Mutations in an 87-residue minibinder against a TonB C-terminal domain-containing protein

The target was a TonB C-terminal domain-containing protein from an unclassified member of the Acidobacteriota.

Target sequence: MGGVVGGLPQAPPPPARVVRIGGQLVAPRKVRDVQPVYPDLAVQSRVSAVVILEARVDTRGHVKTVTVLKGHPLFDDAALAAVKQWRYQPLLLNGEPTEFILTVTVLFNLQNR

Starting binder sequence: SSYKDILKELIEEFKEAPPENIRLKRAIVEGMQTVALMYDEENKGGGGGDEDEEELIKFLKQALKETDDIDEIVKRLEKFIEELENS

In silico complex, binder last:
Amino acid sequence: MGGVVGGLPQAPPPPARVVRIGGQLVAPRKVRDVQPVYPDLAVQSRVSAVVILEARVDTRGHVKTVTVLKGHPLFDDAALAAVKQWRYQPLLLNGEPTEFILTVTVLFNLQNR
Amino acid sequence: SSYKDILKELIEEFKEAPPENIRLKRAIVEGMQTVALMYDEENKGGGGGDEDEEELIKFLKQALKETDDIDEIVKRLEKFIEELENS
């Protein structure tokens, strides 16, 4: 098989597609769920909170980047550290692994301890 | 010290969000939905939770089911919390 000549599909390199989870598109299942470490200062101060983050997941299902959308000074680092270690099943669109962006919520609640 | 306090914080964050930042406002409501799911996981066996919290989570889940209007969901939730605190 030489170069592209008439009969063989030459797949162009796929554009790097990044899709946003939401509406009709459902996020793949999380397959590695690392629990955040409750910060000592927050335990001592009896503070609970929710951190909302945006995660970009690569074609292998690994979390590539994470940014804080709604945060809390005591918890942001712990939430970021945990979410960066999460892993998802790859998202397949037409059989092709595709990067995706989703919103994730991390709850820090002392009642849960 | 409760799911009520956490939901009240999310309501305040929703109200403080810029009105045009719909993505943030939707993320906050999605956070409320996650809180309800976490409540359910903690209380799968039943009987252990605060009755007011159980009613609040039930109310939130119903509101999420009835409408996609995030402003309406938050408005209903805030009103319900006020009624719980005044009854």
């Amino acid at each position: 098989m030489g170069g592209v000549v008439g009969g063989l599909p030459q797949a162009p390199p796929p554009p790097a597609r990044v899709v946003r989870i939401g509406g009709q598109l459902v996020a793949p299942r999380k397959v590695r769920d690392v629990q955040p470490v409750y910060p000592d200062l927050a335990v001592q101060s009896r503070v609970s909170a929710v951190v909302i983050l945006e995660a970009r997941v690569d074609t292998r299902g690994h979390v590539k980047t994470v940014t804080v959308l709604k945060g809390h000074p005591l918890f942001d680092d712990a939430a970021l550290a945990a979410v960066k270690q999460w892993r998802y099943q790859p998202l397949l669109l037409n059989g092709e692994p595709t990067e995706f962006i989703l919103t994730v919520t991390v709850l820090f609640n002392l009642q849960n301890r | 010290s409760s799911y009520k306090d956490i939901l009240k914080e999310l309501i305040e964050e929703f109200k403080e969000a810029p009105p045009e930042n719909i993505r943030l406002k939707r993320a906050i409501v999605e956070g409320m939905q996650t809180v309800a799911l976490m409540y359910d996981e903690e209380n799968k066996g039943g009987g252990g939770g605060d009755e007011d919290e159980e009613e609040l989570i039930k109310f939130l889940k119903q509101a999420l089911k009835e409408t996609d209007d995030i402003d309406e969901i938050v408005k209903r939730l805030e009103k319900f919390i006020e009624e719980l605190e005044n009854s």

Nothing here was measured: the structures were computed, and every effect on binding is a model's prediction.

The first mutant carried A27F. A27 sat on helix 2 of the binder, where its small side chain came only marginally near the target's I52, L69 and T103. The mutant ranked far lower than the reference, which was still the starting design. The model could not place the mutant reliably against the target, so no new contacts can be described. A likely reason is size: phenylalanine is much bulkier than alanine and may not have fitted the space between helix and target.

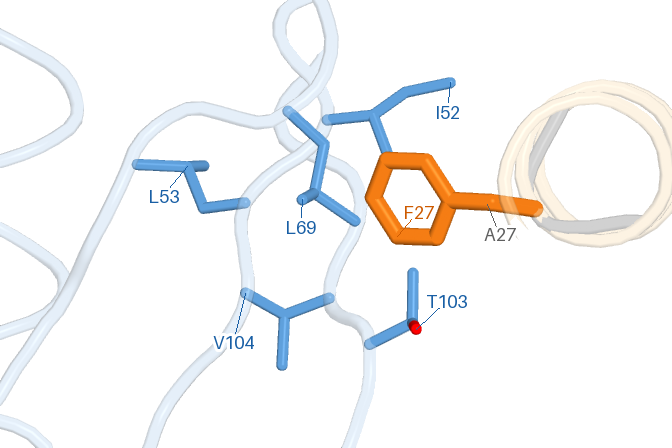
A27F laid onto the earlier design's pose, with the old side chain in gray, the new one in orange and target residues I52, L53, L69, T103 and V104 in blue. These views use one predicted model apiece and draw its polar contacts as dashes; the text counts only contacts that most of the models share.

The next mutation was E13K. E13, on helix 1 of the binder, lay against the target's K70, a strand residue. The calculation strongly disfavored the change, and the reference was kept. Again the predicted complex was too uncertain for its contacts to be read. The mutation replaced a negative side chain with a positive one opposite a lysine, so charge repulsion probably contributed.

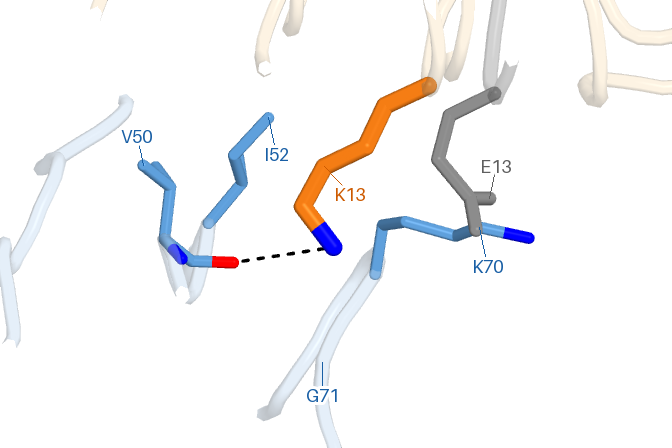
E13K beside target residues V50, I52, K70 and G71.

Three mutations were then made together: S2D, R23M and L24Q. In the reference, S2 lay at the margin of the interface near the target's Q111. R23 rested against the target's R20, despite their like charges, and formed a salt bridge with E54 of the target. L24 covered the target's L69. The combination was predicted to be severely damaging. The interface was not resolved with any confidence. M23 could not have kept the salt bridge, and Q24 was more polar than the leucine it replaced, but the three effects cannot be separated.

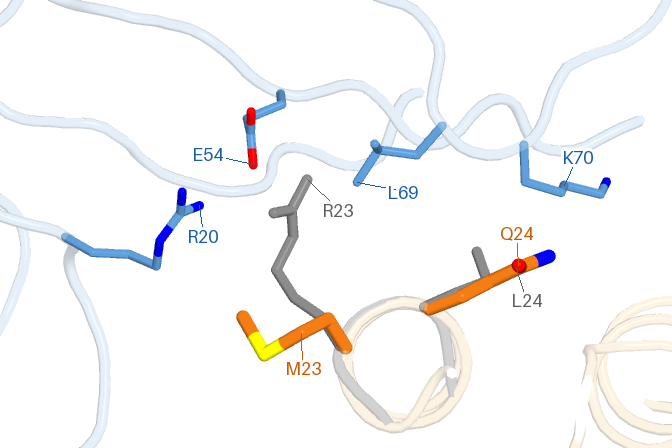
R23M and L24Q laid onto the earlier design's pose, near target residues R20, E54, L69 and K70.

R23E tested position 23 alone. The reference arginine, as described, touched the target's R20 and paired with its E54. This mutant ranked lower, though the drop was not among the largest. E23 still lay against R20, but the salt bridge with E54 was gone. The loss is probably a matter of charge, since a glutamate cannot pair with another acid.

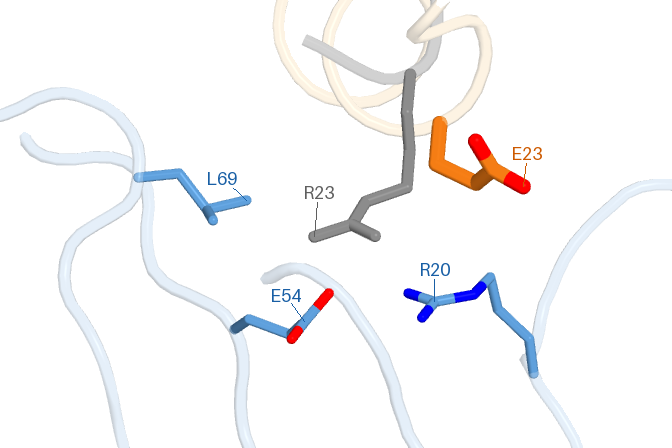
R23E beside target residues R20, E54 and L69.

Position 13 was revisited with E13D, which shortened the acidic side chain facing the target's K70. The mutant ranked higher and became the new reference, so D13 was carried forward. D13 stayed against K70 and now formed a salt bridge with it, while Y3 of the binder gained contact with the target's L107. The retained negative charge suits a lysine partner, and the newly modelled salt bridge may explain the gain.

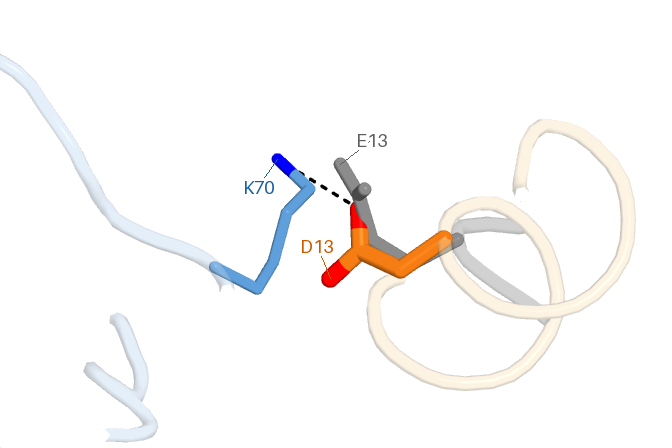
E13D beside target residue K70.

E30P came next. E30, on helix 2 of the binder, made only slight contact with the target's T103 and T105. The mutation was predicted to be very harmful, and the reference stayed as it was. P30 lay no closer than the edge of T105. Elsewhere, R23 moved onto L69 and L24 onto K70, while Y3 lost L107 and I28 lost I52. Proline fits poorly within a helix, so the wider rearrangement probably reflects a disturbed helix 2 more than the loss of E30 itself.

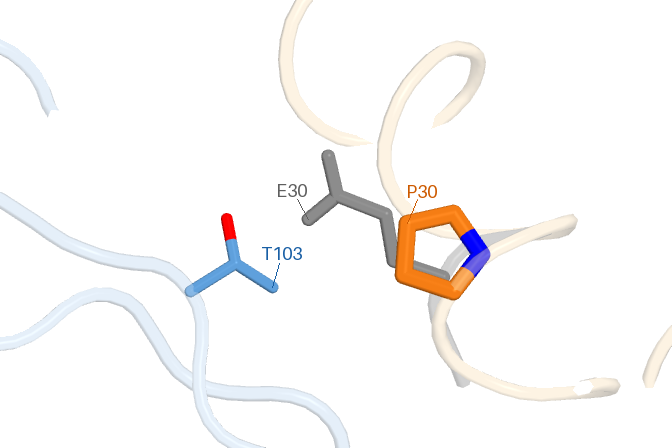
E30P beside target residue T103.

One turn of thought on, at the neighboring position, G31Y replaced a glycine on helix 2 that came just within reach of the target's T105. The mutant ranked far lower. Its predicted position on the target was not trustworthy, so the tyrosine's surroundings remain unknown. The simplest inference is that so large a ring could not be accommodated where glycine had been.

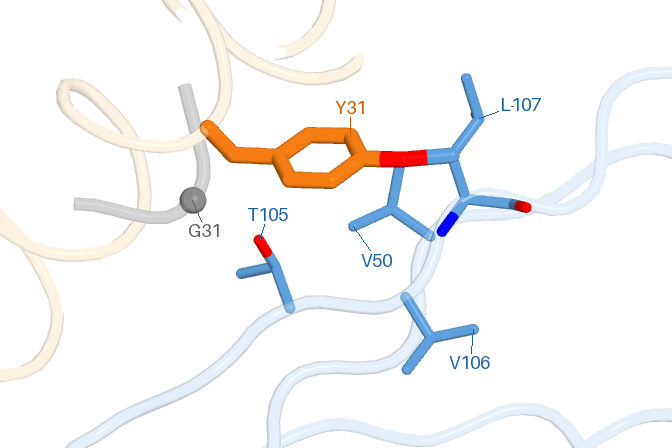
G31Y beside target residues V50, T105, V106 and L107.

R23K, L24A and M38L were combined in another mutant. In the reference, R23 touched the target's R20 and paired with E54, L24 covered L69, and M38, also on helix 2, covered L107. The calculation disfavored the set by a wide margin. K23 kept the salt bridge with E54 but no longer rested on R20, and L38 kept L107, whereas A24 had no lasting contact with the target. The loss of apolar bulk at position 24 is a plausible cause, but no mutant isolated it.

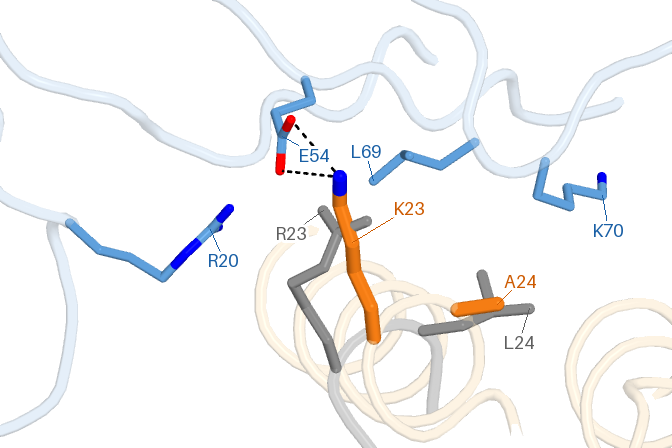
R23K and L24A beside target residues R20, E54, L69 and K70.

I6E altered a helix 1 residue of the binder that lay against the target's V50, L107 and N109. The change was predicted to be highly damaging. E6 still touched V50 and L107 and made a hydrogen bond to N109, but I28 lost its contact with the target's I52. Placing a charged side chain against valine and leucine was probably costly, and the new hydrogen bond did not make up for it.

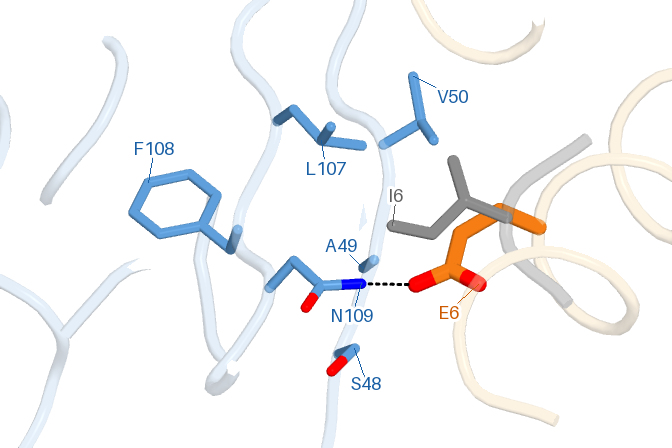
I6E beside target residues S48, A49, V50, L107, F108 and N109.

I6F tested the same position, starting from the same isoleucine and the same three target contacts. The mutant ranked higher, and F6 was carried into the new reference. The phenylalanine kept V50, L107 and N109 and also reached S48 and A49, though Y3 lost L107. A larger apolar side chain probably covered more of this surface.

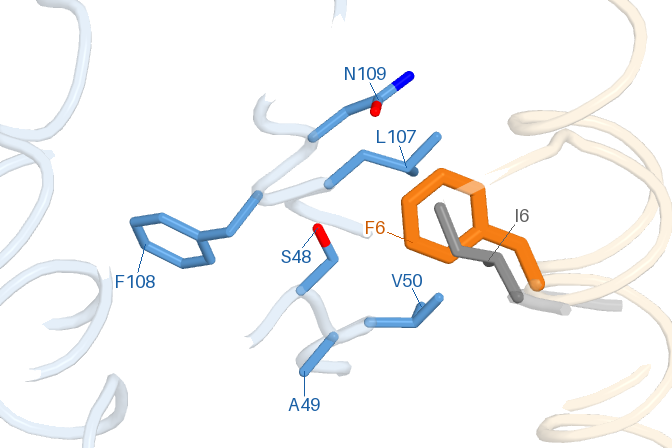
I6F beside target residues S48, A49, V50, L107, F108 and N109.

S1L, L10V and R23E were then introduced together. S1, in the binder's N-terminal loop, lay at the fringe of S48, N109 and Q111 of the target; L10, on helix 1, covered V50; R23 lay against R20. The mutant ranked far lower. L1 contacted S48, and its backbone formed a hydrogen bond to N109; V10 kept V50. E23, however, now lay near the target's E54, and E9 of the binder lost a salt bridge with K70, although E30 gained T103. Repulsion between E23 and E54 may have contributed, in line with the lower rank of R23E alone. The shares of S1L and L10V are unknown.

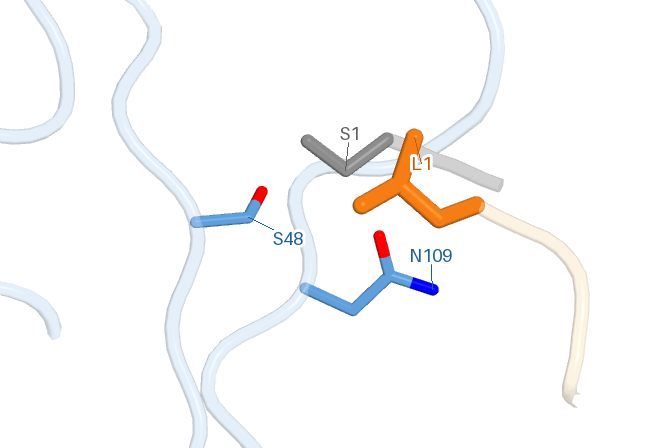
S1L beside target residues S48 and N109.

The following mutant combined F6W, G31A and E42A. F6 covered S48, A49, V50, L107 and N109 of the target, G31 came near T105, and E42, on helix 2, skirted N109 and N112. Together the mutations were predicted to be very harmful. W6 kept V50, L107 and N109 but lost S48 and A49; A31 gained contact with I52 and T105; A42 had no steady contact. Tryptophan may have been too large for the site that held phenylalanine, but the contacts do not settle which mutation was responsible.

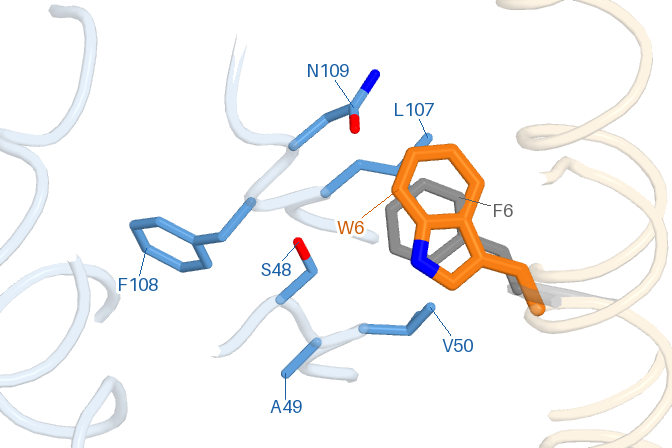
F6W beside target residues S48, A49, V50, L107, F108 and N109.

S2M, E9Q and G31S formed the next set. S2 lay at the edge of the target's Q111, E9 formed a salt bridge with K70, and G31 came near T105. The combination was favored by the calculation, and all three mutations entered the new reference. M2 now covered N109 and Q111. The side chain of Q9 made a hydrogen bond to the backbone of V50 and lay against that residue. S31 touched I52 and T105 and formed a hydrogen bond to T105. L10 also reached I52, and E16 of the binder took up a salt bridge with K70, while A27 lost T103. The small, polar serine suits a threonine neighbor, but the gain belongs to the set and cannot be assigned to one mutation.

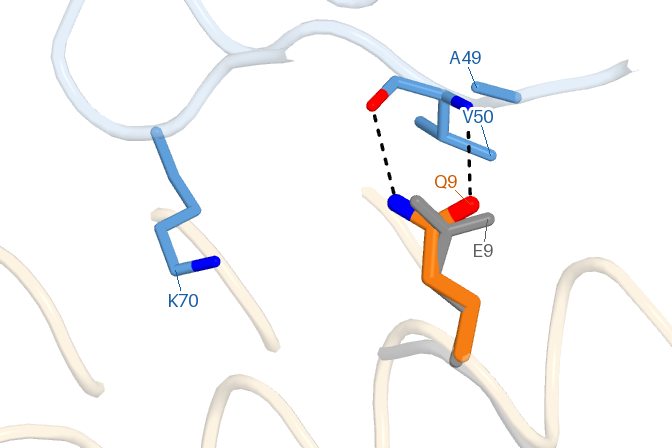
E9Q beside target residues A49, V50 and K70.

P18K changed a loop residue of the binder that had no steady contact with the target. The mutation was predicted to be harmless, with a rank about equal to that of the reference, which was retained. K18 likewise made no steady contact, which fits the absence of a clear effect.

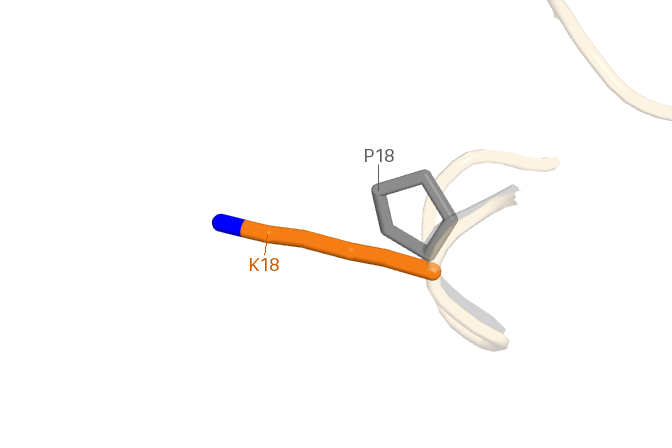
P18K, with no target residue close enough to be drawn.

D13N, I28A and S31I were made together. In the reference, D13 paired with the target's K70, I28 on helix 2 covered I52, and S31 touched I52 and T105 with a hydrogen bond to the latter. The mutant ranked far lower. No dependable arrangement of the complex was predicted. N13 lacked the charge that had paired with K70, A28 offered less apolar surface, and I31 could not form the serine's side-chain hydrogen bond; any of these may have mattered.

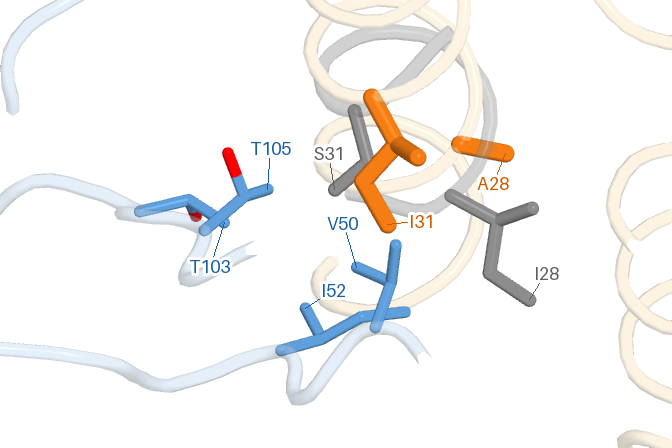
S31I and I28A beside target residues V50, I52, T103 and T105.

Q9E, G45N and I70K were also combined. Q9 lay against the target's V50 and bonded to its backbone, whereas G45, in a loop, and I70, on helix 4, had no steady target contact. The set was predicted to be tolerated, ranking about level with the reference, which was not replaced. E9 kept the bond to the V50 backbone, touched A49 and formed a salt bridge with K70, but E16 lost its own. R26 of the binder took over from R23 against R20. These exchanges may have offset one another, and N45 and K70 of the binder remained without steady contact.

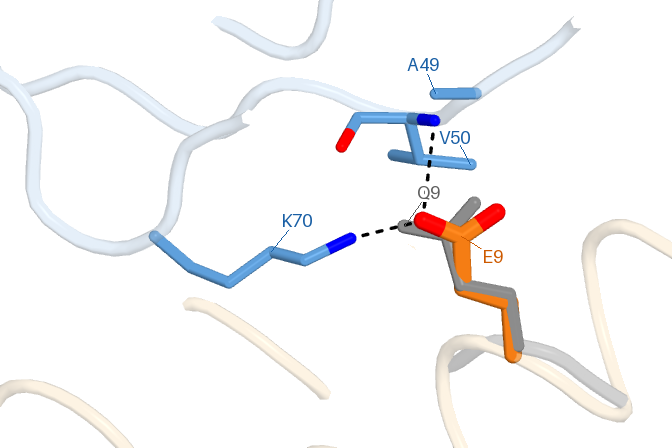
Q9E beside target residues A49, V50 and K70.

The best design overall was therefore the one carrying S2M, I6F, E9Q, E13D and G31S. It was predicted to rank far above the starting design, with a confidently modelled interface.

Final binder sequence: SMYKDFLKQLIEDFKEAPPENIRLKRAIVESMQTVALMYDEENKGGGGGDEDEEELIKFLKQALKETDDIDEIVKRLEKFIEELENS

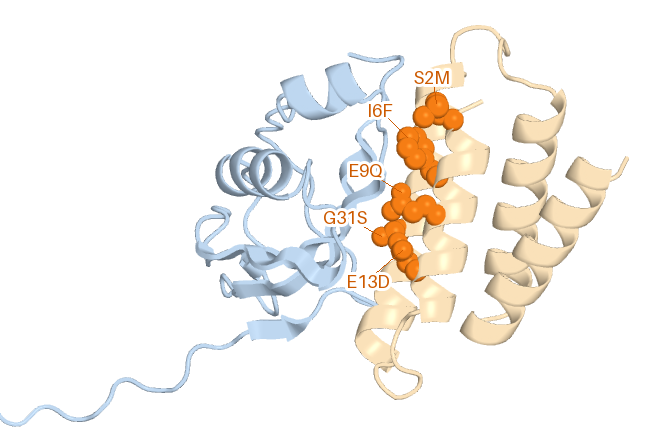
The whole final complex, with the target in pale blue, the binder in pale orange and the side chains that differ from the starting design as orange spheres.

Taken together, the predictions favor a binder that presents two helices to this target. On helix 1, position 6 carried much of the apolar contact with V50 and L107: phenylalanine was preferred to isoleucine, glutamate was strongly disfavored, and tryptophan failed only in company, so its own effect is uncertain. Position 13 called for a negative charge facing K70, with aspartate ranked above glutamate and lysine to be avoided. Position 9 accepted either glutamine or glutamate in the sets tested. On helix 2, arginine at position 23 was preferred to glutamate, which sits badly near E54. The apolar residues L24, I28, T34, V35 and M38 lined L69, I52, T105 and L107; replacing L24 or I28 with smaller or more polar residues appeared only in disfavored sets, which advises caution without proving the point. Position 31 favored a small residue, with serine part of a successful set and tyrosine strongly disfavored. Bulk at position 27 and proline at position 30 are also best avoided, while position 18, away from the target, seems free to vary.